# Refining an antibody against 2-C-methyl-D-erythritol 2,4-cyclodiphosphate synthase

The surface this antibody covers is a charged loop and the helices beside it, on 2-C-methyl-D-erythritol 2,4-cyclodiphosphate synthase from Thermodesulfobacteriota. All structures here are modeled, and every verdict on binding is a prediction drawn from them.

Target: MNFKVSIGFDLHKLVPGRKLKLCGIEIPFEKGLLGHSDGDVGLHALIDAMLSASGLPDIGTIFSDKDPQYKDIDSIKLLEKTLELVEKKGFKISQIDLTFICDKPKLSPFYEKMKNLLSEKLKIDPSNIGIKAKTTEGLMESLQIEAIACFCLVVLTK

Starting antibody Fv: VH: QVQLVQSGAEVKKPGASVKVSCKASGYTFTDSRMGWFRQAPGQGLEWIGDITIEYDLTNYNEIFKGKATMTADTSTNTAYMELSSLRSEDTAVYYCSRTSEGYNFAYWGQGTLVTVSS VL: DIQMTQRPDSLSASVGDRVTMSCKSSQSLYYDEYAERLWTWYQQKPGQPPKLLIYWASKRESGVPDRFSGSGSGTDFTFTISSLQPEDIATYYCQNAINFEFTFGQGTKVEIK

Folding the sequences together gives this model.
Amino acid sequence: MNFKVSIGFDLHKLVPGRKLKLCGIEIPFEKGLLGHSDGDVGLHALIDAMLSASGLPDIGTIFSDKDPQYKDIDSIKLLEKTLELVEKKGFKISQIDLTFICDKPKLSPFYEKMKNLLSEKLKIDPSNIGIKAKTTEGLMESLQIEAIACFCLVVLTK
Amino acid sequence: QVQLVQSGAEVKKPGASVKVSCKASGYTFTDSRMGWFRQAPGQGLEWIGDITIEYDLTNYNEIFKGKATMTADTSTNTAYMELSSLRSEDTAVYYCSRTSEGYNFAYWGQGTLVTVSS
Amino acid sequence: DIQMTQRPDSLSASVGDRVTMSCKSSQSLYYDEYAERLWTWYQQKPGQPPKLLIYWASKRESGVPDRFSGSGSGTDFTFTISSLQPEDIATYYCQNAINFEFTFGQGTKVEIK
Repeated sequence: MNFKVSIGFDLHKLVPGRKLKLCGIEIPFEKGLLGHSDGDVGLHALIDAMLSASGLPDIGTIFSDKDPQYKDIDSIKLLEKTLELVEKKGFKISQIDLTFICDKPKLSPFYEKMKNLLSEKLKIDPSNIGIKAKTTEGLMESLQIEAIACFCLVVLTK
Repeated sequence: QVQLVQSGAEVKKPGASVKVSCKASGYTFTDSRMGWFRQAPGQGLEWIGDITIEYDLTNYNEIFKGKATMTADTSTNTAYMELSSLRSEDTAVYYCSRTSEGYNFAYWGQGTLVTVSS
Repeated sequence: DIQMTQRPDSLSASVGDRVTMSCKSSQSLYYDEYAERLWTWYQQKPGQPPKLLIYWASKRESGVPDRFSGSGSGTDFTFTISSLQPEDIATYYCQNAINFEFTFGQGTKVEIK
């Protein structure tokens, strides 16, 4: 059995006037993530990892924001398209693990919903989906930065 | 120069399938996206789908999902579009078109008339 | 769900006239500098494939005469022929792209009086 392991990453600013979506789940909060799409930093990190592990270019190359076909695309639809590419390469997703860097809001109340949605979309057992969040211990505040980042590890099998 | 040469006209019965070819020359085949379009007699243009050759990345118009299949053969620099379960309303001229660097469909094949009649 | 309306369906004008047609889409929220990339204009003469004229709302494709221009913002885009010539008899189509899909207007047939 062959394994492919890769890490993906994404980072977006928090801004007023946008909904906050993470891993396809709308999170009640006064700010949302700025981006060319819904700004879902969790899904983008996951997609980036899936592409890299399958030997494809990063998310910004294969789904360029300069390409009108992908402009304003819902990140769930990008995830579904990415799964198609992974499967065309003959891979299955064995495990994923997401680590958010997020000072506010608290994400733990939403972990179950996030895992359930990812399990449905990726056709993997929720027990193979890890989600956790870490704070910056005041670093973002001291740098006058409001943002959320996500690292994602993906394990593919053939 | 960029050229897209399509296969010849076809006459088919309802329920059959048709596979239109588009042979490309004058550029690196894997460097572009190939789109497929159709135009029924006296009607406007309709996008069927496209394929980014390098990654085998396909996007289909929702109404053509399950009906159209796009493929490419990099050994012959030829793109294909197969349309199944033909109906009389599928009678149209079918076009292939290659994108330019700006993601715009700038280069077009000559068209392939597909006639579906009983 | 994107709806595209191209106006007019046809027009008739004299050589040298300024000719304008437009497209509107049902969706419009653009947040960055690439919003114009959604709009494209094609010319099609009978028995020929479409010919790309304008991309990114206002950029002319190589070899396209200066009399052809496009402009617009948000959901409303226009195409203008500043001085109509006999060879401009054709049907003109706008195209927009959203959510993996390309949608064409129904076309504007241009004729000479």

The target loop runs through Lys66, Asp67, Pro68 and Gln69, and one helix presents Lys77, Lys81, Leu85 and Lys88. Numbering is sequential along each chain. Each candidate is compared with its parent, the best design so far.

## Candidate 1

Heavy-chain Tyr103Asp comes with light-chain Arg37Lys and Leu38Ile. Tyr103, in CDR-H3, lies against target Lys66, Asp67 and Pro68. In CDR-L1, Arg37 touches target Lys66, and Leu38 touches Pro68 and Lys71.

Predicted binding versus the parent: weaker. Asp103 puts a negative charge beside target Asp67, Lys37 shifts to Lys71, and Ile38 only grazes the loop. Repulsion and lost packing may outweigh new light-chain contacts with target Arg18 and Asp72.

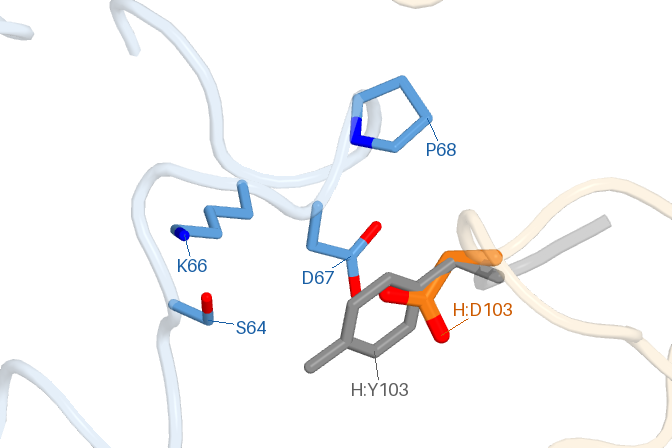
Heavy-chain Tyr103Asp, with the old side chain gray, the new one orange, and target Lys66, Asp67 and Pro68 blue. The close-ups each come from a single predicted structure, whose polar contacts are dashed; the discussion ignores those that don't recur across predictions.

## Candidate 2

Light-chain Phe100Leu alters CDR-L3, where phenylalanine contacts target Tyr70, Ile73, Lys77, Leu78 and Lys81, and its backbone hydrogen-bonds to Gln69.

The leucine variant is predicted to underperform the parent. Leu100 touches target Gln69, Tyr70 and Ile73 but loses the helix and the hydrogen bonds, probably because it has less reach.

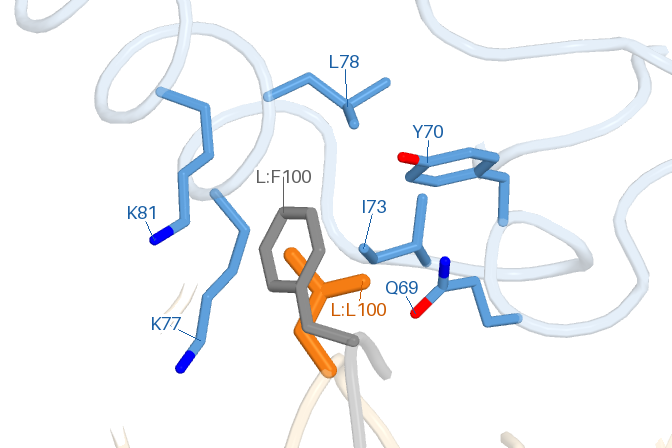
Light-chain Phe100Leu among target Tyr70, Ile73, Lys77 and Lys81.

## Candidate 3

Heavy-chain Thr58Arg replaces a CDR-H2 residue that hydrogen-bonds to target Lys88 and, through its backbone, to Lys81.

In the prediction, this makes the antibody bind far worse. No reliable bound arrangement emerges. A long, positive side chain probably fits poorly beside these lysines.

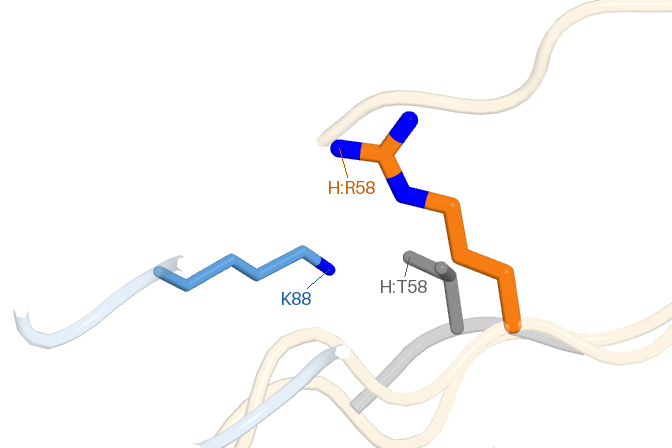
Heavy-chain Thr58Arg beside target Lys88.

## Candidate 4

Heavy-chain Arg33Lys and Glu54Arg join light-chain Asn99Gly. Arg33, in CDR-H1, forms a salt bridge with target Asp67 and a hydrogen bond with Gln69. Glu54 has no persistent contact, and Asn99 rests on target Ile73 and Lys77.

Against the parent, modeled binding is stronger, and all three mutations carry forward. Lys33 preserves arginine's interactions, Arg54 stays free, and Gly99 just brushes target Ile73. Light-chain Phe100 loses a backbone bond to Gln69. These contacts do not explain the gain.

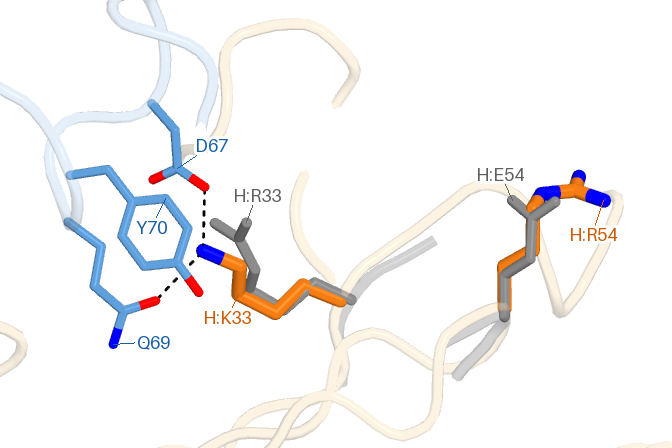
Heavy-chain Arg33Lys and Glu54Arg, with target Asp67, Gln69 and Tyr70.

## Candidate 5

Heavy-chain Leu57Asp and Tyr103Asp accompany light-chain Leu38Tyr. Leu57 nestles against target Phe63, Lys81 and Leu85, while Tyr103 and Leu38 both touch Pro68.

This antibody is expected to fall far short of the parent. Its placement is uncertain. Burying aspartate in a largely hydrophobic patch is a plausible cost, though the other mutations may contribute.

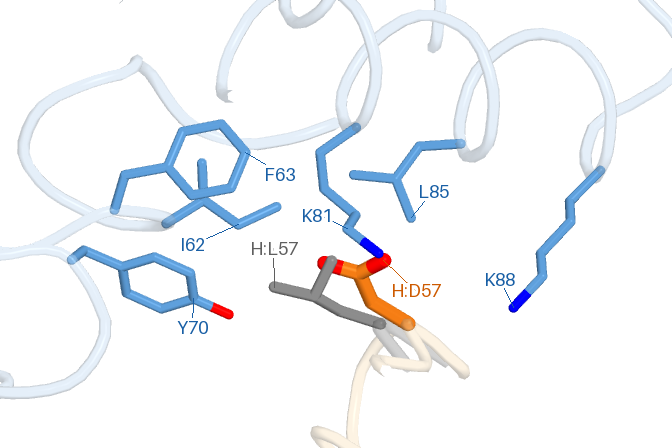
Heavy-chain Leu57Asp laid onto the parent's pose, near target Phe63, Lys81 and Leu85.

## Candidate 6

Heavy-chain Lys33Leu and Tyr103Thr change the salt-bridge partner of target Asp67 and the ring lying along Lys66 to Pro68.

Together they make predicted binding far worse. The model finds no convincing complex. Leucine cannot pair with a charge and threonine covers less surface, so both may loosen the hold on the loop.

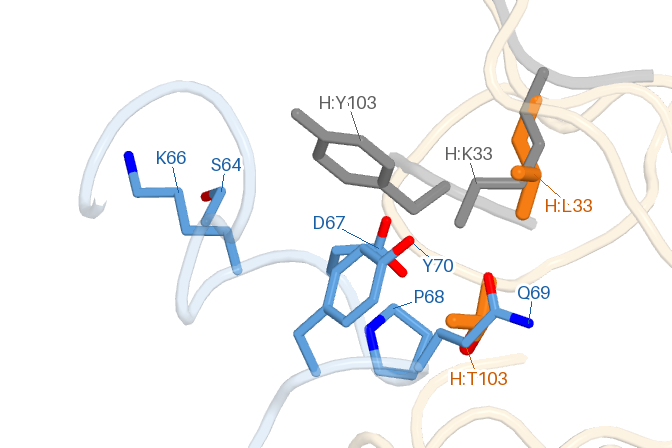
Heavy-chain Tyr103Thr and Lys33Leu laid onto the parent's pose, by target Lys66, Asp67, Pro68 and Gln69.

## Candidate 7

Heavy-chain Tyr55Asp and Asp56Glu come with light-chain Leu38Asn. Tyr55 covers target Leu56, Pro57 and Ile62, Asp56 forms a salt bridge with Lys88, and Leu38 touches Pro68 and Lys71.

Computed binding relative to the parent: much weaker. Asp55 keeps only target Ile62, while Glu56 and Asn38 scarcely meet their former partners. Lost hydrophobic cover and the broken salt bridge probably both matter; keeping a charge does not guarantee keeping its geometry.

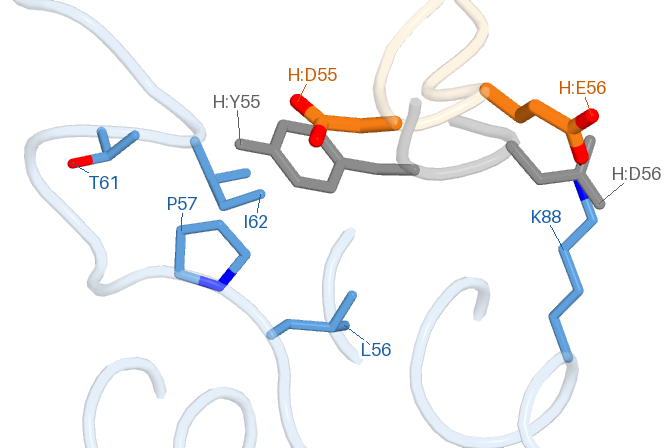
Heavy-chain Tyr55Asp and Asp56Glu near target Leu56, Pro57, Ile62 and Lys88.

## Candidate 8

The heavy chain takes Lys33His, Tyr55Met and Tyr103Arg. The original residues engage target Asp67 and Gln69, the Pro57 patch, and Lys66 to Pro68, respectively.

The variant is predicted to trail the parent badly. It has no dependable pose. Histidine is short and mostly neutral, so it may fail to pair with target Asp67, and the loss of both tyrosine rings could add to the damage.

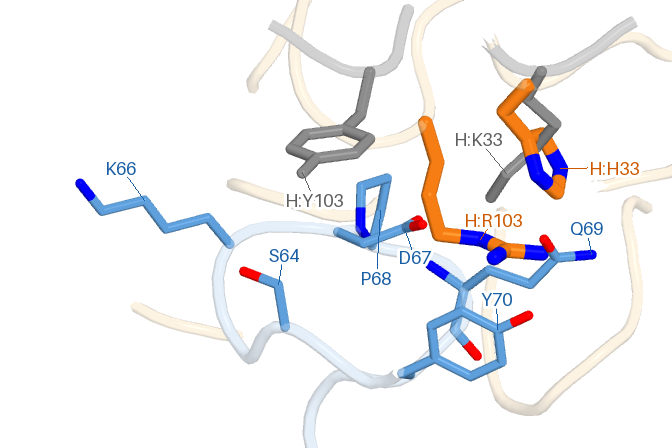
Heavy-chain Tyr103Arg and Lys33His laid onto the parent's pose, by target Lys66, Asp67 and Gln69.

## Candidate 9

Heavy-chain Asp50Tyr is paired with light-chain Gly99Pro. Asp50 hydrogen-bonds to target Gln69, and Gly99 lightly touches Ile73.

The pair is expected to make the antibody bind far worse. The complex cannot be placed with confidence. Tyrosine may crowd target Gln69, or proline may distort the CDR-L3 backbone.

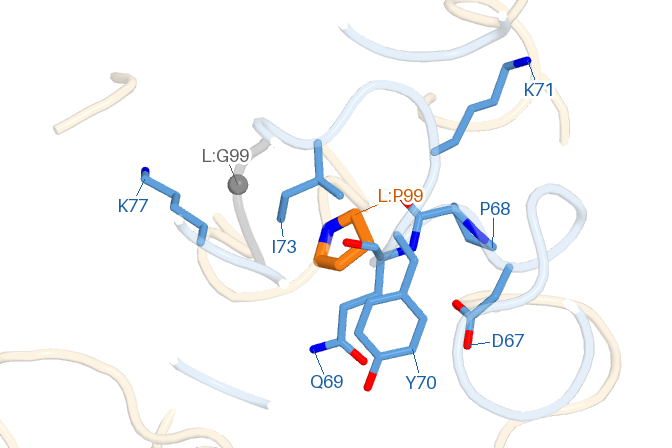
Light-chain Gly99Pro laid onto the parent's pose, near target Pro68, Gln69 and Ile73.

## Candidate 10

Light-chain Phe102Ile replaces a CDR-L3 ring that rests against target Gln69.

Predicted binding compared with the parent: far weaker. Ile102 still touches Gln69, but heavy-chain Asn59 and Tyr103 lose packing on target Gln69 and Pro68, respectively. The ring may help shape the site that the two chains form around the loop.

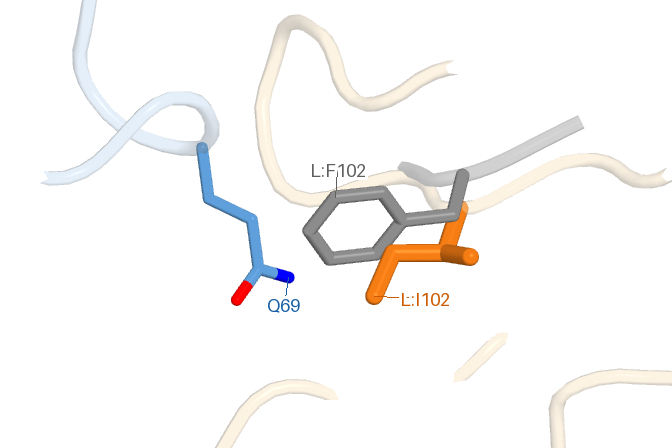
Light-chain Phe102Ile beside target Gln69.

## Candidate 11

The light chain takes Tyr31Phe in CDR-L1 and Ala97Ile in CDR-L3. Tyr31 touches target Ser37, and Ala97 touches Pro68.

This antibody is predicted to outbind the parent, and it becomes the new one. Phe31 moves to target Asp72, and Ile97 reaches both Pro68 and Gln69, although heavy-chain Asn59 stops packing on Gln69. Fuller nonpolar packing may help, but neither mutation can be credited alone.

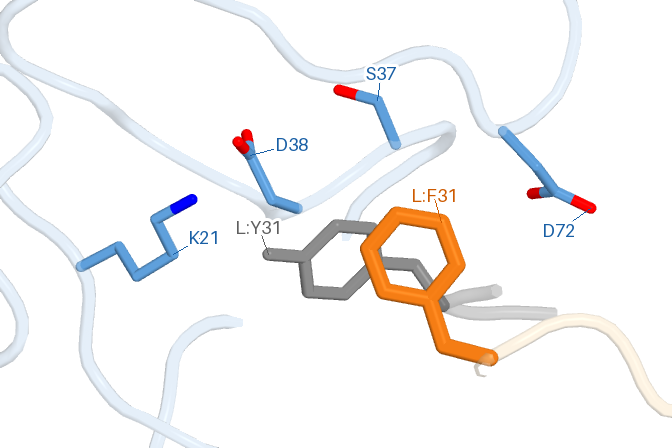
Light-chain Tyr31Phe with target Ser37 and Asp72.

## Candidate 12

Heavy-chain Ser100Asn joins light-chain Ile98Leu and Phe100Leu. Ser100 and Ile98 have no lasting target contact, while Phe100 spans target Gln69 to Lys81.

These mutations leave modeled binding about the same, so the parent stays. Asn100 and Leu98 remain free. Leu100 again loses the helix but now retains a backbone bond to target Gln69, which may explain the milder result than in candidate 2. The accompanying mutations and the different parent could also matter.

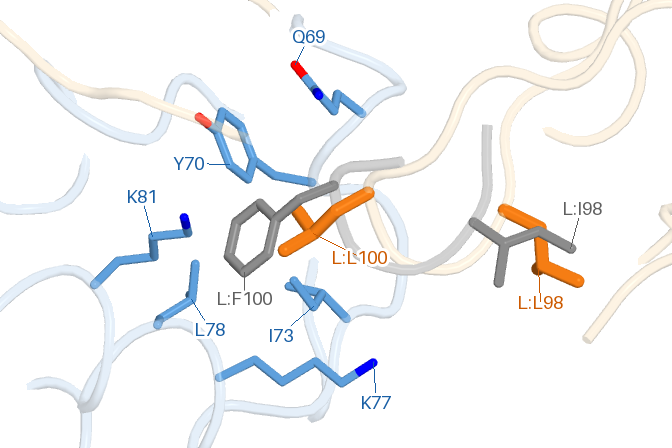
Light-chain Phe100Leu and Ile98Leu, with target Gln69, Tyr70, Ile73 and Lys77.

## Candidate 13

Heavy-chain Leu57Glu comes with light-chain Phe100Gly. Leu57 contacts target Phe63, Lys81 and Leu85, and Phe100 contacts the stretch from Gln69 to Lys81.

Expected binding versus the parent: much weaker. No trustworthy pose is found. One hydrophobic side chain becomes charged and the other disappears, probably undermining the packing on both sides of target Lys81.

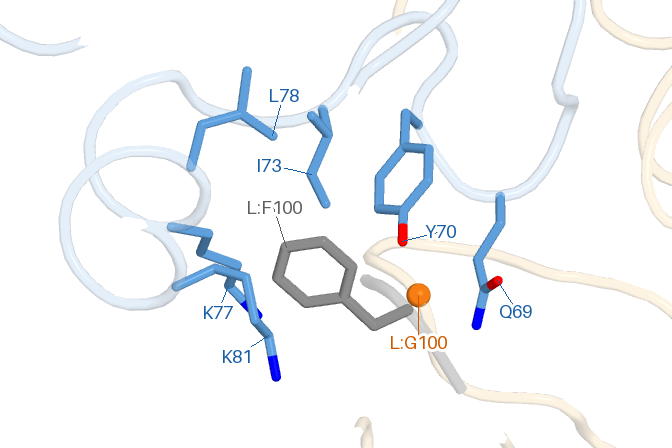
Light-chain Phe100Gly laid onto the parent's pose, among target Tyr70, Ile73, Lys77 and Lys81.

## Candidate 14

Light-chain Trp39Leu changes a CDR-L1 residue with no steady target contact.

The leucine variant outbinds the parent in the prediction and replaces it. Leu39 makes no steady contact either, but light-chain Phe31 gains target His36 and Lys66, and heavy-chain Asn59 gains a hydrogen bond to Gln69. Light-chain Asp32 no longer sits near the like-charged target Asp72, while Phe100 gives up Tyr70. The smaller residue probably lets CDR-L1 settle differently.

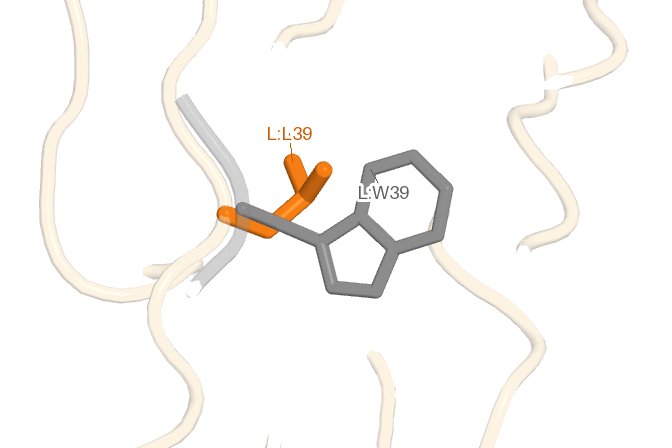
Light-chain Trp39Leu, with the old antibody laid onto the new pose and no target residue close enough to draw.

## Candidate 15

The light chain takes Phe31Tyr and Leu39His. Phe31 now lies against target His36, Lys66, Pro68 and Lys71, while Leu39 stays clear of the target.

The changes are predicted to make the antibody bind worse. Tyr31 merely grazes target Asp72, and His39 makes no steady contact. Light-chain Glu33 loses target Asp65, and Tyr34 loses its hydrogen bond to Lys66. Either mutation could be unsettling CDR-L1.

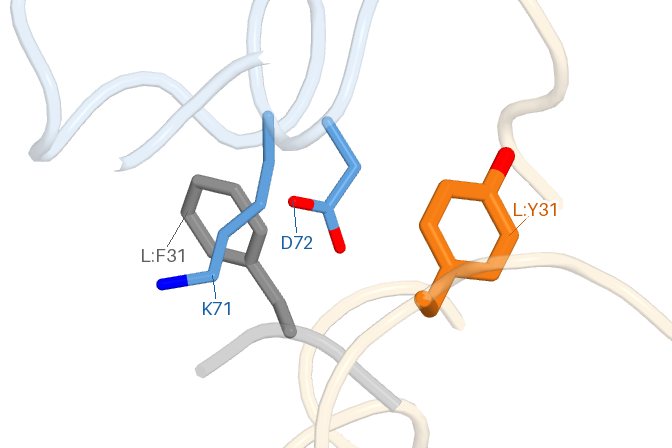
Light-chain Phe31Tyr near target Lys71 and Asp72, with the old antibody laid onto the new pose.

## Candidate 16

Light-chain Phe31His is paired with Tyr34Phe. Phe31 bridges target His36 and the loop, and Tyr34 packs against Lys66 and hydrogen-bonds to its backbone.

Modeled binding against the parent: weaker. His31 keeps only target Pro68 and Lys71. Phe34 still touches Lys66 but, lacking a hydroxyl, loses the hydrogen bond, and light-chain Phe100 loses its bonds to Gln69. These losses probably add up.

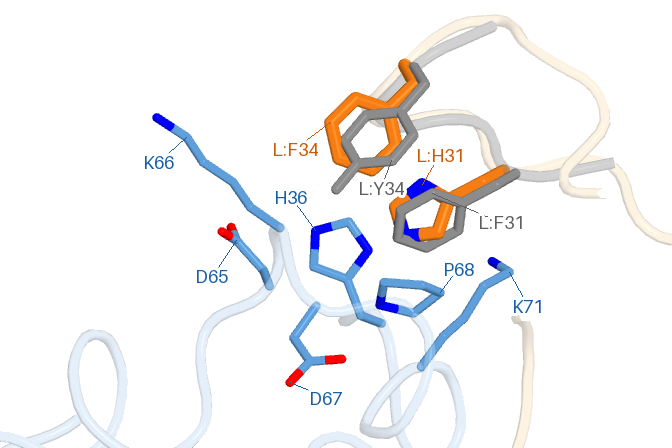
Light-chain Phe31His and Tyr34Phe with target His36, Lys66, Pro68 and Lys71.

## Candidate 17

Heavy-chain Thr58Glu joins light-chain Ile98Glu and Phe102Ser. The Thr58 backbone bonds to target Lys81, Ile98 now touches Pro68 and Lys71, and Phe102 rests on Gln69.

The variant is predicted to underperform the parent by a wide margin. Glu58 keeps the backbone bond and adds a salt bridge to target Lys88, but Glu98 and Ser102 lose contact, and CDR-L1 loosens. As candidate 10 suggests, losing the Phe102 ring may be a major cost.

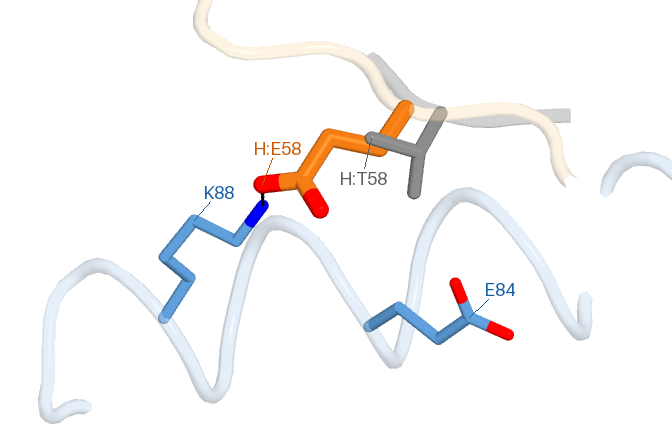
Heavy-chain Thr58Glu near target Glu84 and Lys88.

## The final design

Candidate 14 is the best overall, predicted to bind far better than the starting antibody, with a confidently modeled interface. It carries heavy-chain Arg33Lys and Glu54Arg, and light-chain Tyr31Phe, Trp39Leu, Ala97Ile and Asn99Gly.

Final sequence: VH: QVQLVQSGAEVKKPGASVKVSCKASGYTFTDSKMGWFRQAPGQGLEWIGDITIRYDLTNYNEIFKGKATMTADTSTNTAYMELSSLRSEDTAVYYCSRTSEGYNFAYWGQGTLVTVSS VL: DIQMTQRPDSLSASVGDRVTMSCKSSQSLYFDEYAERLLTWYQQKPGQPPKLLIYWASKRESGVPDRFSGSGSGTDFTFTISSLQPEDIATYYCQNIIGFEFTFGQGTKVEIK

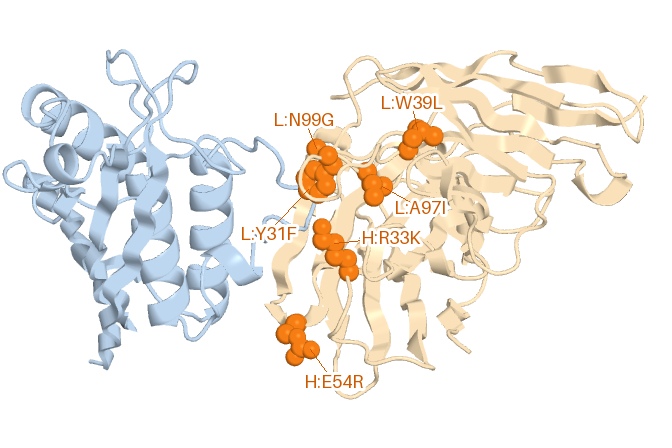
The final complex, with the target pale blue, the antibody pale orange, and side chains that differ from the start as orange spheres.

## What this target wants

The predictions favor a close grip on the target's Lys66 to Gln69 loop. The heavy chain supplies a positive residue at 33 for Asp67, hydrogen-bonding Asp50 and Asn59 for Gln69, and Tyr103 along the loop. The light chain supplies hydrophobic residues at 31, 38, 97 and 98 around Pro68, the Tyr34 hydroxyl for the Lys66 backbone, and Phe102 against Gln69. Behind these contacts, leucine is favored over tryptophan at light-chain 39.

On the neighboring helices, the models favor heavy-chain Tyr55 and Leu57 over hydrophobic patches, and Asp56 paired with target Lys88. Light-chain 100 appears to need hydrophobic bulk, most reliably phenylalanine.

The clearest things to avoid are arginine at heavy-chain 58 and loss of the light-chain Phe102 ring, each tested alone. Acidic residues at heavy-chain 55, 57 or 103 and loss of the charge at heavy-chain 33 also look unfavorable, though that evidence comes only from combined mutations.